User: How does the starting design sit on its target, a group 1 truncated hemoglobin from Perkinsus?

Target sequence: MSSLYETIGGAPAVDAAVELFYKKNLSDERIKNVFAKTDMSKLKDHQRNFLTYAFGGPNNYTGRSMRAAHEGYNITELQFDAVVENLTNTLKELGVGQDSIDQVIAIASGQHDNVVGH

Starting minibinder: NEEREEYKNMAMQLSFLYFFLEALYEAVKEQGGGEEAEKILKYLEAYMNMVDSMMDYYEEKLQQ

Modelled complex:
Amino acid sequence: MSSLYETIGGAPAVDAAVELFYKKNLSDERIKNVFAKTDMSKLKDHQRNFLTYAFGGPNNYTGRSMRAAHEGYNITELQFDAVVENLTNTLKELGVGQDSIDQVIAIASGQHDNVVGH
Amino acid sequence: NEEREEYKNMAMQLSFLYFFLEALYEAVKEQGGGEEAEKILKYLEAYMNMVDSMMDYYEEKLQQ
């Protein structure tokens, strides 16, 4: 059984998942307008800066809530569905076991009211 | 204007990334797995913190 952490077992694997997620979003008609002027070079710049930042960061993250992270953007049902579908397909392509994928979907779908319509 | 629309789009992109990272974080946390899981959780926490900081940057630009 392929657990999530066995498949995404290190920093390079997490980075690969993020890159694949972006590629799927960039090509999805339902949300591509949000990514219209974005390319993978922007993501690479963020990841480079992250490596510098991460070695000085706190061990306990207390960042913004899901509601606060999505306030003011008027995310639609269509966009939410697209993002959930794309993260699901990202995990499938990486070989994550279906039980773990189902768990991620349940967690992600549980945030619906914190994301949509704000 | 085009610049403000770009800032909004960047912030929305980051909100989608934050959403993905948080779902991964919670799933790994629920599965457990000892030292290997803890390493991934620390990495995801740091990543989410960076994303939060980047969202602050773009949101501040939108308020200017």

Advisor: The binder lays two helices against the target. Helix 1 sets Phe16, Phe19, Phe20 and Leu24 among largely hydrophobic target side chains. Helix 2 brings Tyr43 and Tyr47 against target Val14 and Phe50, and its acidic end pairs with target Arg64. All structures and binding changes here are computed, with no measurement to confirm them.

User: Each trial alters the parent sequence, the best binder so far. Take Met10 to Gln, Ala11 to Met and Met48 to Trp. Met10 grazes target Thr38 and His46, Ala11 meets target Tyr73, and Met48 rests on target Tyr61.

Advisor: The result is a large predicted loss. Gln10 still grazes Thr38 and Met11 keeps Tyr73, but Trp48 finds no stable partner. Losing Tyr61 there may contribute, though the substitutions cannot be separated.

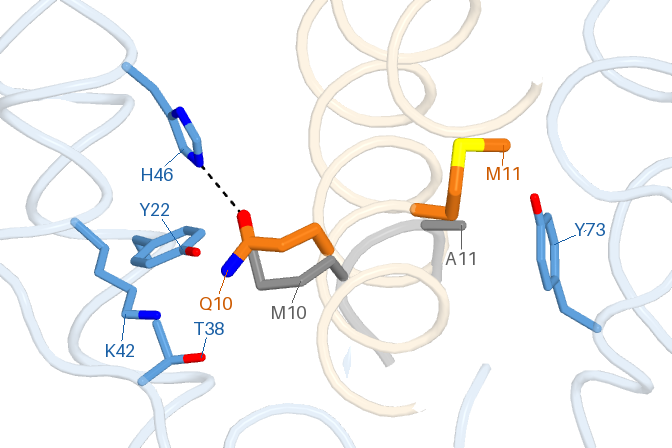
Met10 to Gln and Ala11 to Met near target Thr38, His46 and Tyr73, with old side chains gray, new ones orange and target residues blue. These views use one predicted model apiece and draw its polar contacts as dashes; a bond that most other predictions lack is treated as absent in the text.

User: What about Glu45 to Val, in helix 2? The glutamate lies against target Tyr61.

Advisor: This is predicted to be beneficial, and Val45 enters the parent sequence. It touches the target loop from Pro58 to Tyr61, while binder Tyr25 gains hydrogen bonds to that loop's backbone. A compact, uncharged side chain probably lets the loop settle closer.

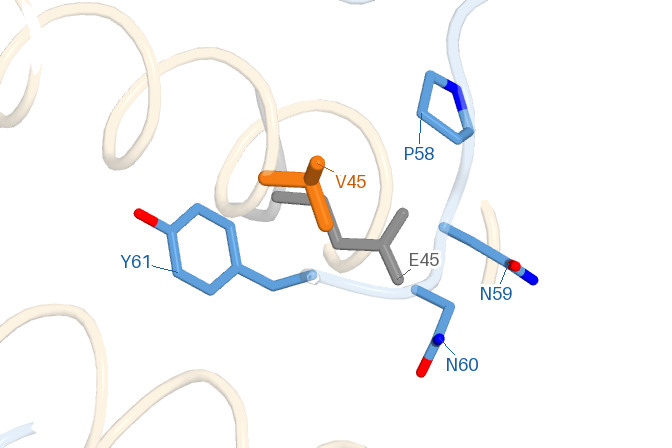
Glu45 to Val beside target Pro58, Asn59, Asn60 and Tyr61.

User: And Leu17 to Phe, Phe20 to Asn and Gln31 to Asn? Leu17 contacts target Val18 and Tyr22, Phe20 meets target Ala17, Phe21, Leu87 and Leu91, and Gln31 hydrogen-bonds to target Ser100 and Gln103.

Advisor: The variant is far less likely to bind, by the model, and has no reliable placement. Putting polar asparagine in a hydrophobic pocket is one plausible cause.

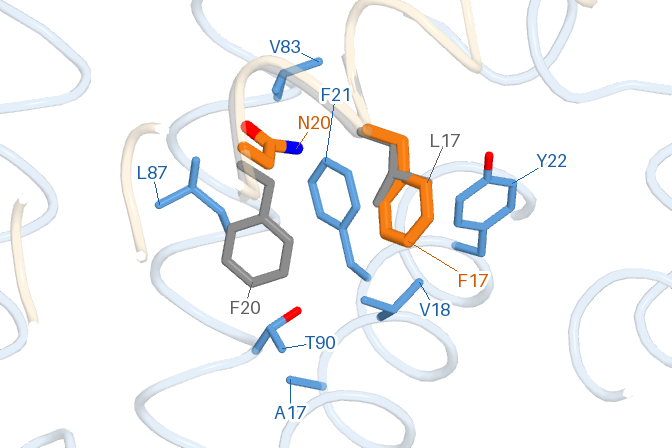
Phe20 to Asn and Leu17 to Phe, overlaid on the earlier pose, near target Val18, Phe21, Tyr22 and Leu87.

User: How about Met12 to Gln, Leu24 to Val and Met54 to His? On the target, Met12 touches Val34 and Tyr73, Leu24 touches Leu4, Ile8 and Leu91, and Met54 touches His46.

Advisor: Binding is predicted to be much weaker. Gln12 adds a hydrogen bond to the Tyr73 backbone and His54 adds target Phe50, but Val24 only brushes Leu4. The shorter side chain may leave a hydrophobic gap.

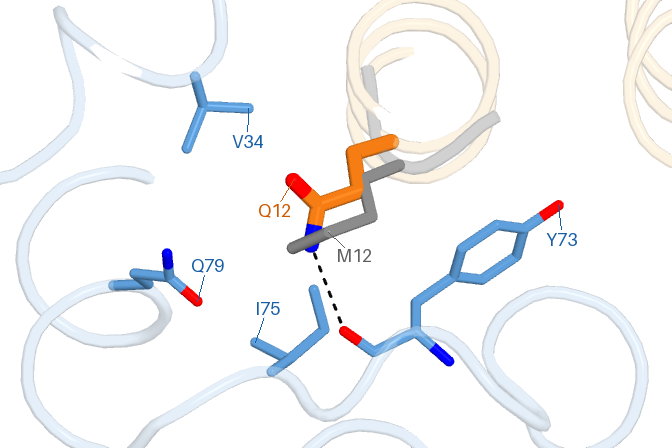
Met12 to Gln near target Val34, Tyr73 and Ile75.

User: Consider Lys8 to Arg, Glu22 to Asp and Lys39 to Arg. Lys8 skims target Tyr73, Glu22 leans on target Met66, and Lys39 has no steady partner.

Advisor: Together they give a predicted gain, and all are carried forward. Arg8 lies against Tyr73 and hydrogen-bonds to its backbone, Asp22 keeps Met66, and Arg39 remains free. Arginine's reach at position 8 is a likely explanation, though it is not tested alone.

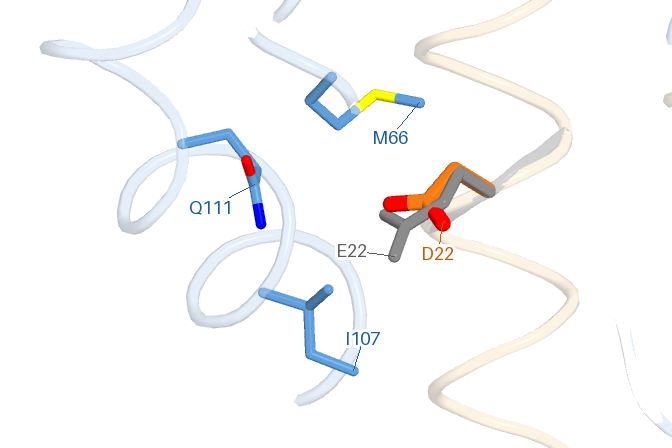
Glu22 to Asp near target Met66, Ile107 and Gln111.

User: What does Tyr47 to Arg do? The tyrosine covers target Val14, Val18 and Phe50 and hydrogen-bonds to target Gln47.

Advisor: It is predicted to be deleterious. Arg47 forms a salt bridge with target Asp15 and keeps Val18, but gives up the other partners. An exposed charge pair apparently cannot replace the ring's packing and hydrogen bond.

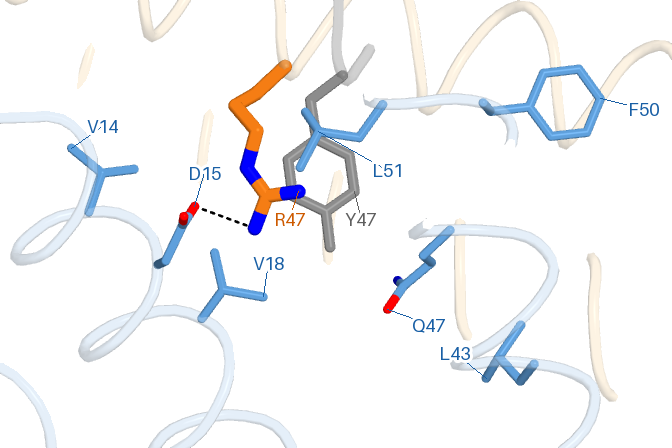
Tyr47 to Arg among target Val14, Asp15, Val18, Gln47 and Phe50.

User: Suppose Tyr47 to Arg comes with Phe16 to Ile and Lys29 to His. Phe16 nestles among target Ile31, Phe35, Ile75 and Val83, and Lys29 grazes target Asn60.

Advisor: The predicted loss is large. Ile16 touches only target Phe21 and Val83, His29 loses contact, and Arg47 again pairs with Asp15. Isoleucine probably underfills the pocket, adding to arginine's cost.

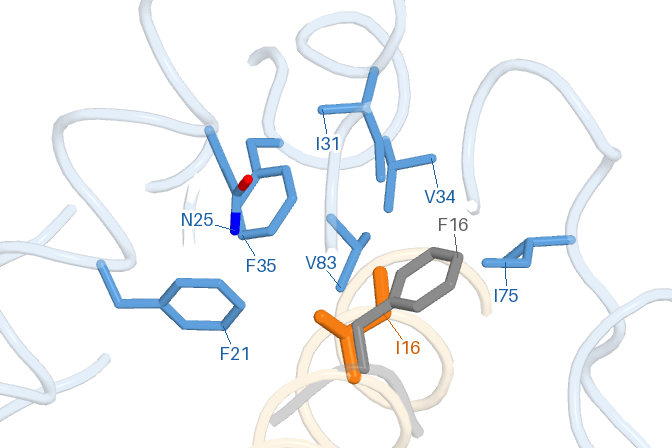
Phe16 to Ile among target Phe21, Ile31, Phe35, Ile75 and Val83.

User: What of Leu17 to Met, Leu21 to Phe and Leu24 to Glu? Leu17 rests on target Val18 and Tyr22, Leu21 brushes Val18, and Leu24 meets target Leu4, Ile8 and Leu91.

Advisor: By the model, binding becomes much less likely, and no dependable pose emerges. Burying glutamate among aliphatic side chains should be costly, although crowding by Phe21 could also matter.

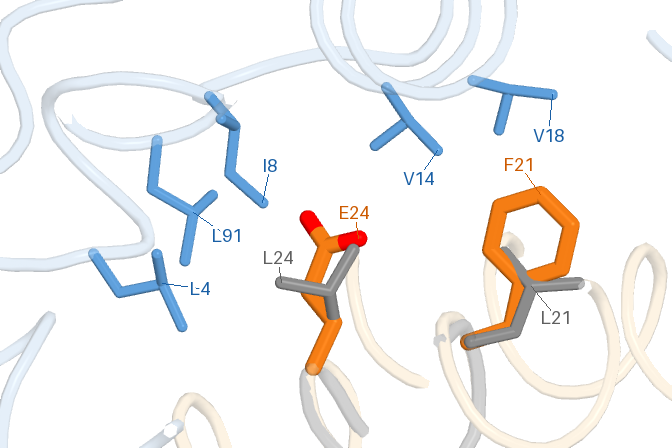
Leu24 to Glu and Leu21 to Phe, overlaid on the earlier pose, near target Leu4, Ile8, Val18 and Leu91.

User: And Glu36 to Gly, Tyr43 to Asn and Tyr47 to Leu? Glu36 touches target Tyr5. Tyr43 contacts target Ala11, Val14, Leu51 and Ala54 and hydrogen-bonds to target Asp15, while Tyr47 covers Val14, Val18 and Phe50.

Advisor: These are predicted to be strongly deleterious. Gly36 and Asn43 only skim the surface, and Leu47 meets target Val14 and Tyr53. Both tyrosine hydrogen bonds vanish, and the smaller side chains presumably cannot cover this patch. Glycine may also loosen the helix.

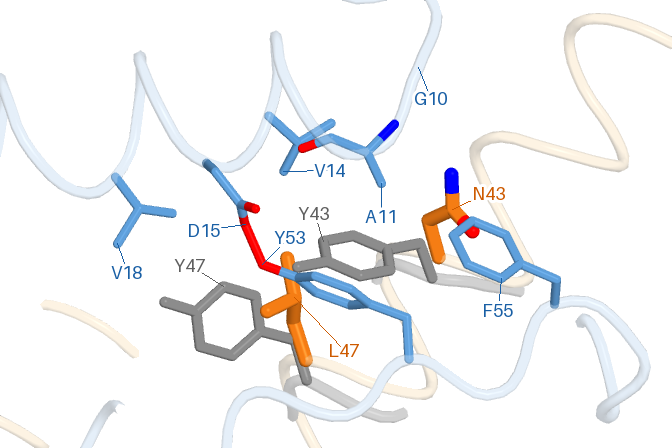
Tyr43 to Asn and Tyr47 to Leu near target Ala11, Val14, Asp15 and Tyr53.

User: How do Leu41 to Phe, Lys42 to His and Asn49 to Asp fare? Along the target's loop, Leu41 touches Asn59, Lys42 touches Gly57 and Asn59, and Asn49 grazes Tyr61.

Advisor: The variant is predicted to bind more weakly. Phe41 and His42 keep Asn59, His42 hydrogen-bonds to the Gly57 backbone, and Asp49 rests on Tyr61. These contacts do not explain the loss.

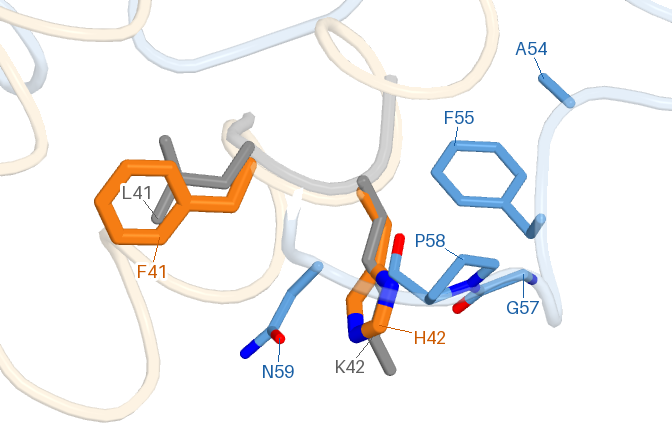
Lys42 to His and Leu41 to Phe beside target Gly57, Pro58 and Asn59.

User: What about Met55 to Phe? The methionine lies on target Arg64.

Advisor: That brings a predicted loss. Phe55 adds target Ala69 and Tyr73, yet binder residues 41 to 43 lose contacts farther along helix 2. The rigid ring may nudge the helix out of place.

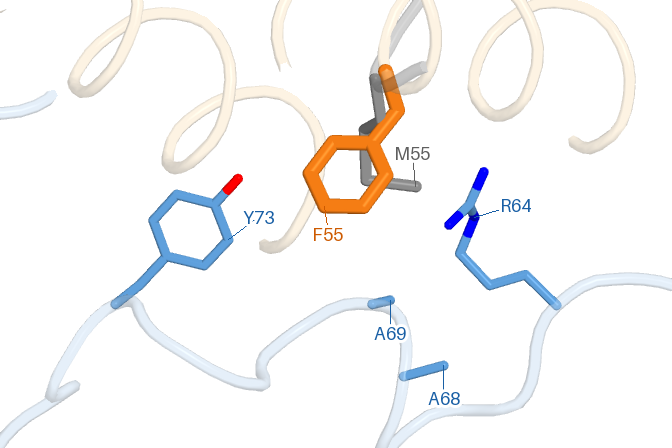
Met55 to Phe near target Arg64, Ala69 and Tyr73.

User: And Phe16 to His, in the pocket lined by target Ile31, Phe35, Ile75 and Val83?

Advisor: This substitution alone makes binding far less likely, by the model, leaving the pose uncertain. Histidine keeps a ring but is smaller and polar. Together with the isoleucine variant, this suggests the pocket needs both bulk and hydrophobicity.

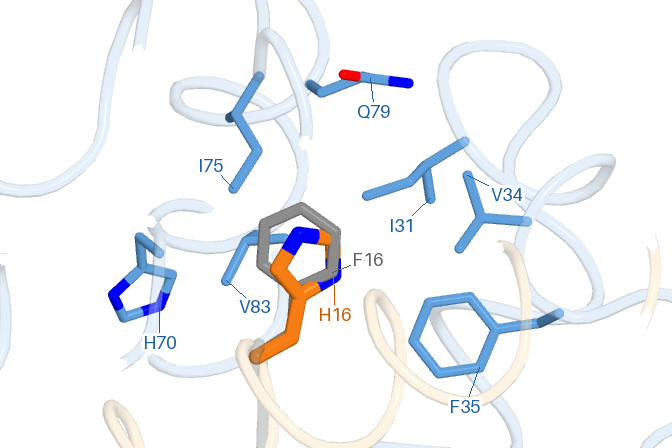
Phe16 to His, overlaid on the earlier pose, among target Ile31, Phe35, Ile75 and Val83.

User: Take Ser15 to Met, Lys42 to Asn and Tyr58 to Glu. Ser15 touches target His70, with a backbone hydrogen bond. Lys42 meets target Gly57 and Asn59, and Tyr58 grazes the target's own Lys42.

Advisor: Much weaker binding is predicted. Met15 spreads over target Ala69, His70, Tyr73 and Ile75 but lacks the hydrogen bond. Asn42 keeps only Asn59, Glu58 has no partner, and binder Tyr25 loses its bonds to the target loop. Methionine may be too bulky for this spot.

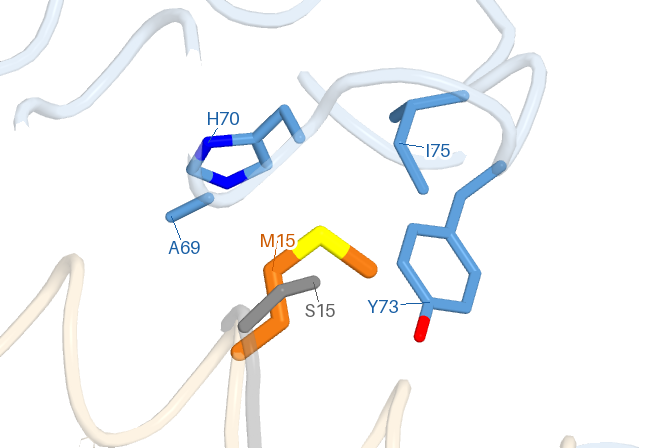
Ser15 to Met near target Ala69, His70, Tyr73 and Ile75.

User: What happens with Glu26 to Asp, Glu36 to Met and Met50 to Val? On the target, Glu26 touches Ile107, Glu36 touches Tyr5, and Met50 touches His46 and Phe50.

Advisor: The set is predicted to be deleterious. Asp26 keeps Ile107 and Met36 adds target Gly9, but Val50 no longer reaches His46. That shorter reach may matter, as may the weaker helix preference of aspartate and valine.

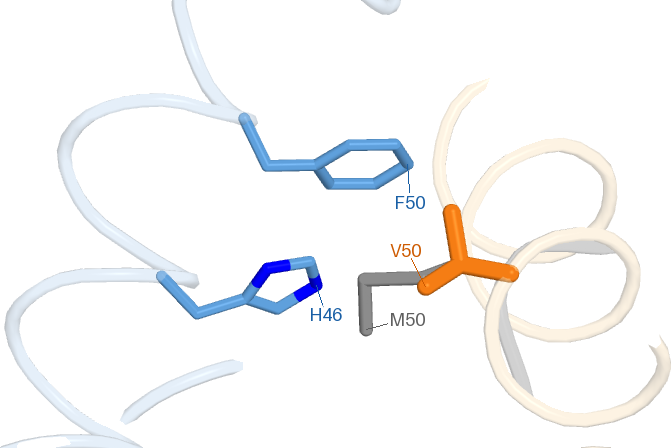
Met50 to Val beside target His46 and Phe50.

User: How about Phe20 to Leu, Ala37 to Ser and Tyr43 to Trp? Phe20 sits among target Ala17, Phe21, Leu87 and Leu91, Ala37 meets target Tyr5, and Tyr43 covers target Val14 and Leu51 while bonding to Asp15.

Advisor: A large predicted loss follows. Leu20 retains only Phe21 and Leu87, and Ser37 stays on Tyr5. Trp43 lies on target Gly10, Ala11 and Phe55 without the Asp15 bond. Hydrophobicity alone seems insufficient without the matching shape.

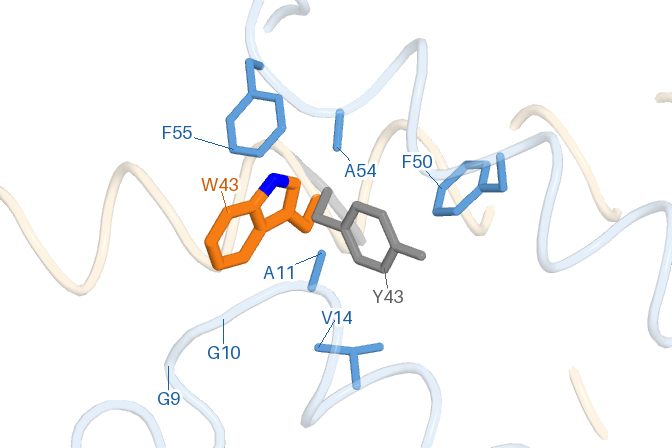
Tyr43 to Trp near target Gly10, Ala11, Val14 and Phe55.

User: And Asp22 to Phe, Ala27 to Val and Glu30 to Gln? Asp22 touches target Met66, Ala27 touches target Gln103, and Glu30 hydrogen-bonds to Gln103.

Advisor: This variant is predicted to bind more tightly and becomes the parent sequence. Phe22 spans target Met66, Ile107 and Gln111, and Val27 adds target Leu4 and Val104. Gln30 loses the hydrogen bond and just skims Ile107. The added nonpolar coverage probably outweighs that, though no substitution can take sole credit.

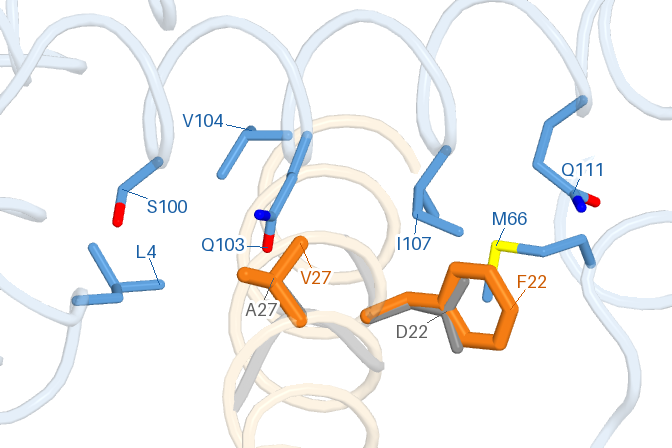
Ala27 to Val and Asp22 to Phe near target Leu4, Met66, Val104 and Ile107.

User: What about Phe22 to Trp, Ala23 to Ser and Met48 to Gln? Phe22 spans target Met66, Ile107 and Gln111, Ala23 grazes target Val104, Ile107 and Ala108, and Met48 rests on target Tyr61.

Advisor: The combination is predicted to be strongly deleterious. All the new residues keep the same partners, so their contacts offer no clear explanation. Serine's polarity in a nonpolar spot or tryptophan's bulk could contribute.

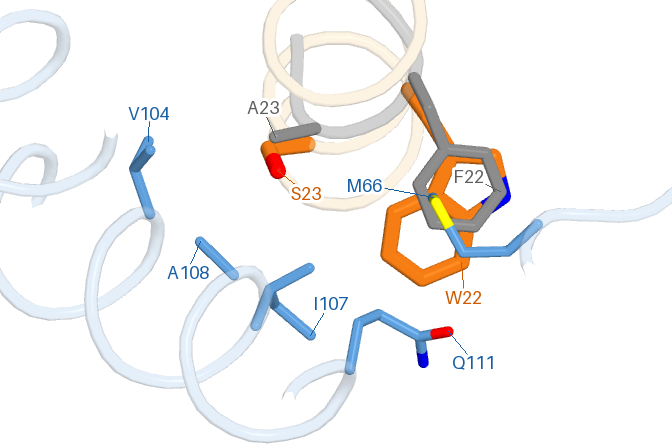
Phe22 to Trp and Ala23 to Ser near target Met66, Val104, Ile107 and Ala108.

User: Which design is best overall?

Advisor: It is the one carrying Lys8 to Arg, Glu22 to Phe, Ala27 to Val, Glu30 to Gln, Lys39 to Arg and Glu45 to Val. Its interface is modelled with confidence, and it is predicted to bind much more tightly than the starting design.

Best sequence: NEEREEYRNMAMQLSFLYFFLFALYEVVKQQGGGEEAERILKYLVAYMNMVDSMMDYYEEKLQQ

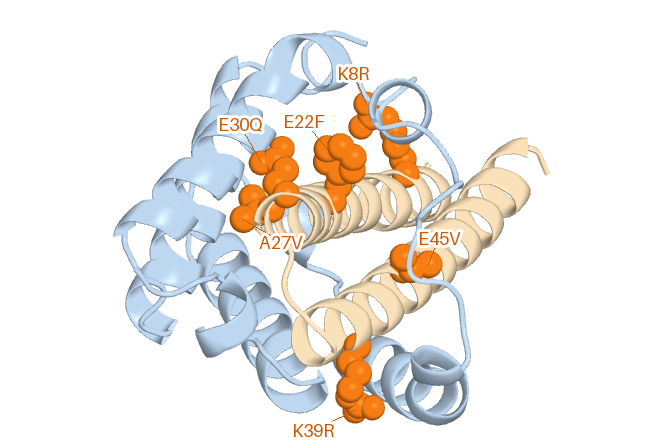
The whole complex, with the target pale blue, the binder pale orange and side chains that differ from the start as orange spheres.

User: So what does this target want from a binder?

Advisor: The predictions favor a hydrophobic helix 1 with phenylalanine at 16 and 20 and leucine at 17 and 24. Phe19 also packs extensively, though it is never varied. On helix 2, they favor tyrosines at 43 and 47, which combine packing with hydrogen bonds to target Asp15 and Gln47, and compact valine at 45 against the target's loop. The acidic residues at 52, 56 and 59 pair with target Arg64 but are untested.

Around this core, Arg8, Phe22 and Val27 appear useful, though each arrives with other substitutions. The predictions argue against polar or smaller residues in the hydrophobic pockets, against trading Tyr47 for a salt bridge, and against phenylalanine at 55, where extra local contacts come with losses elsewhere.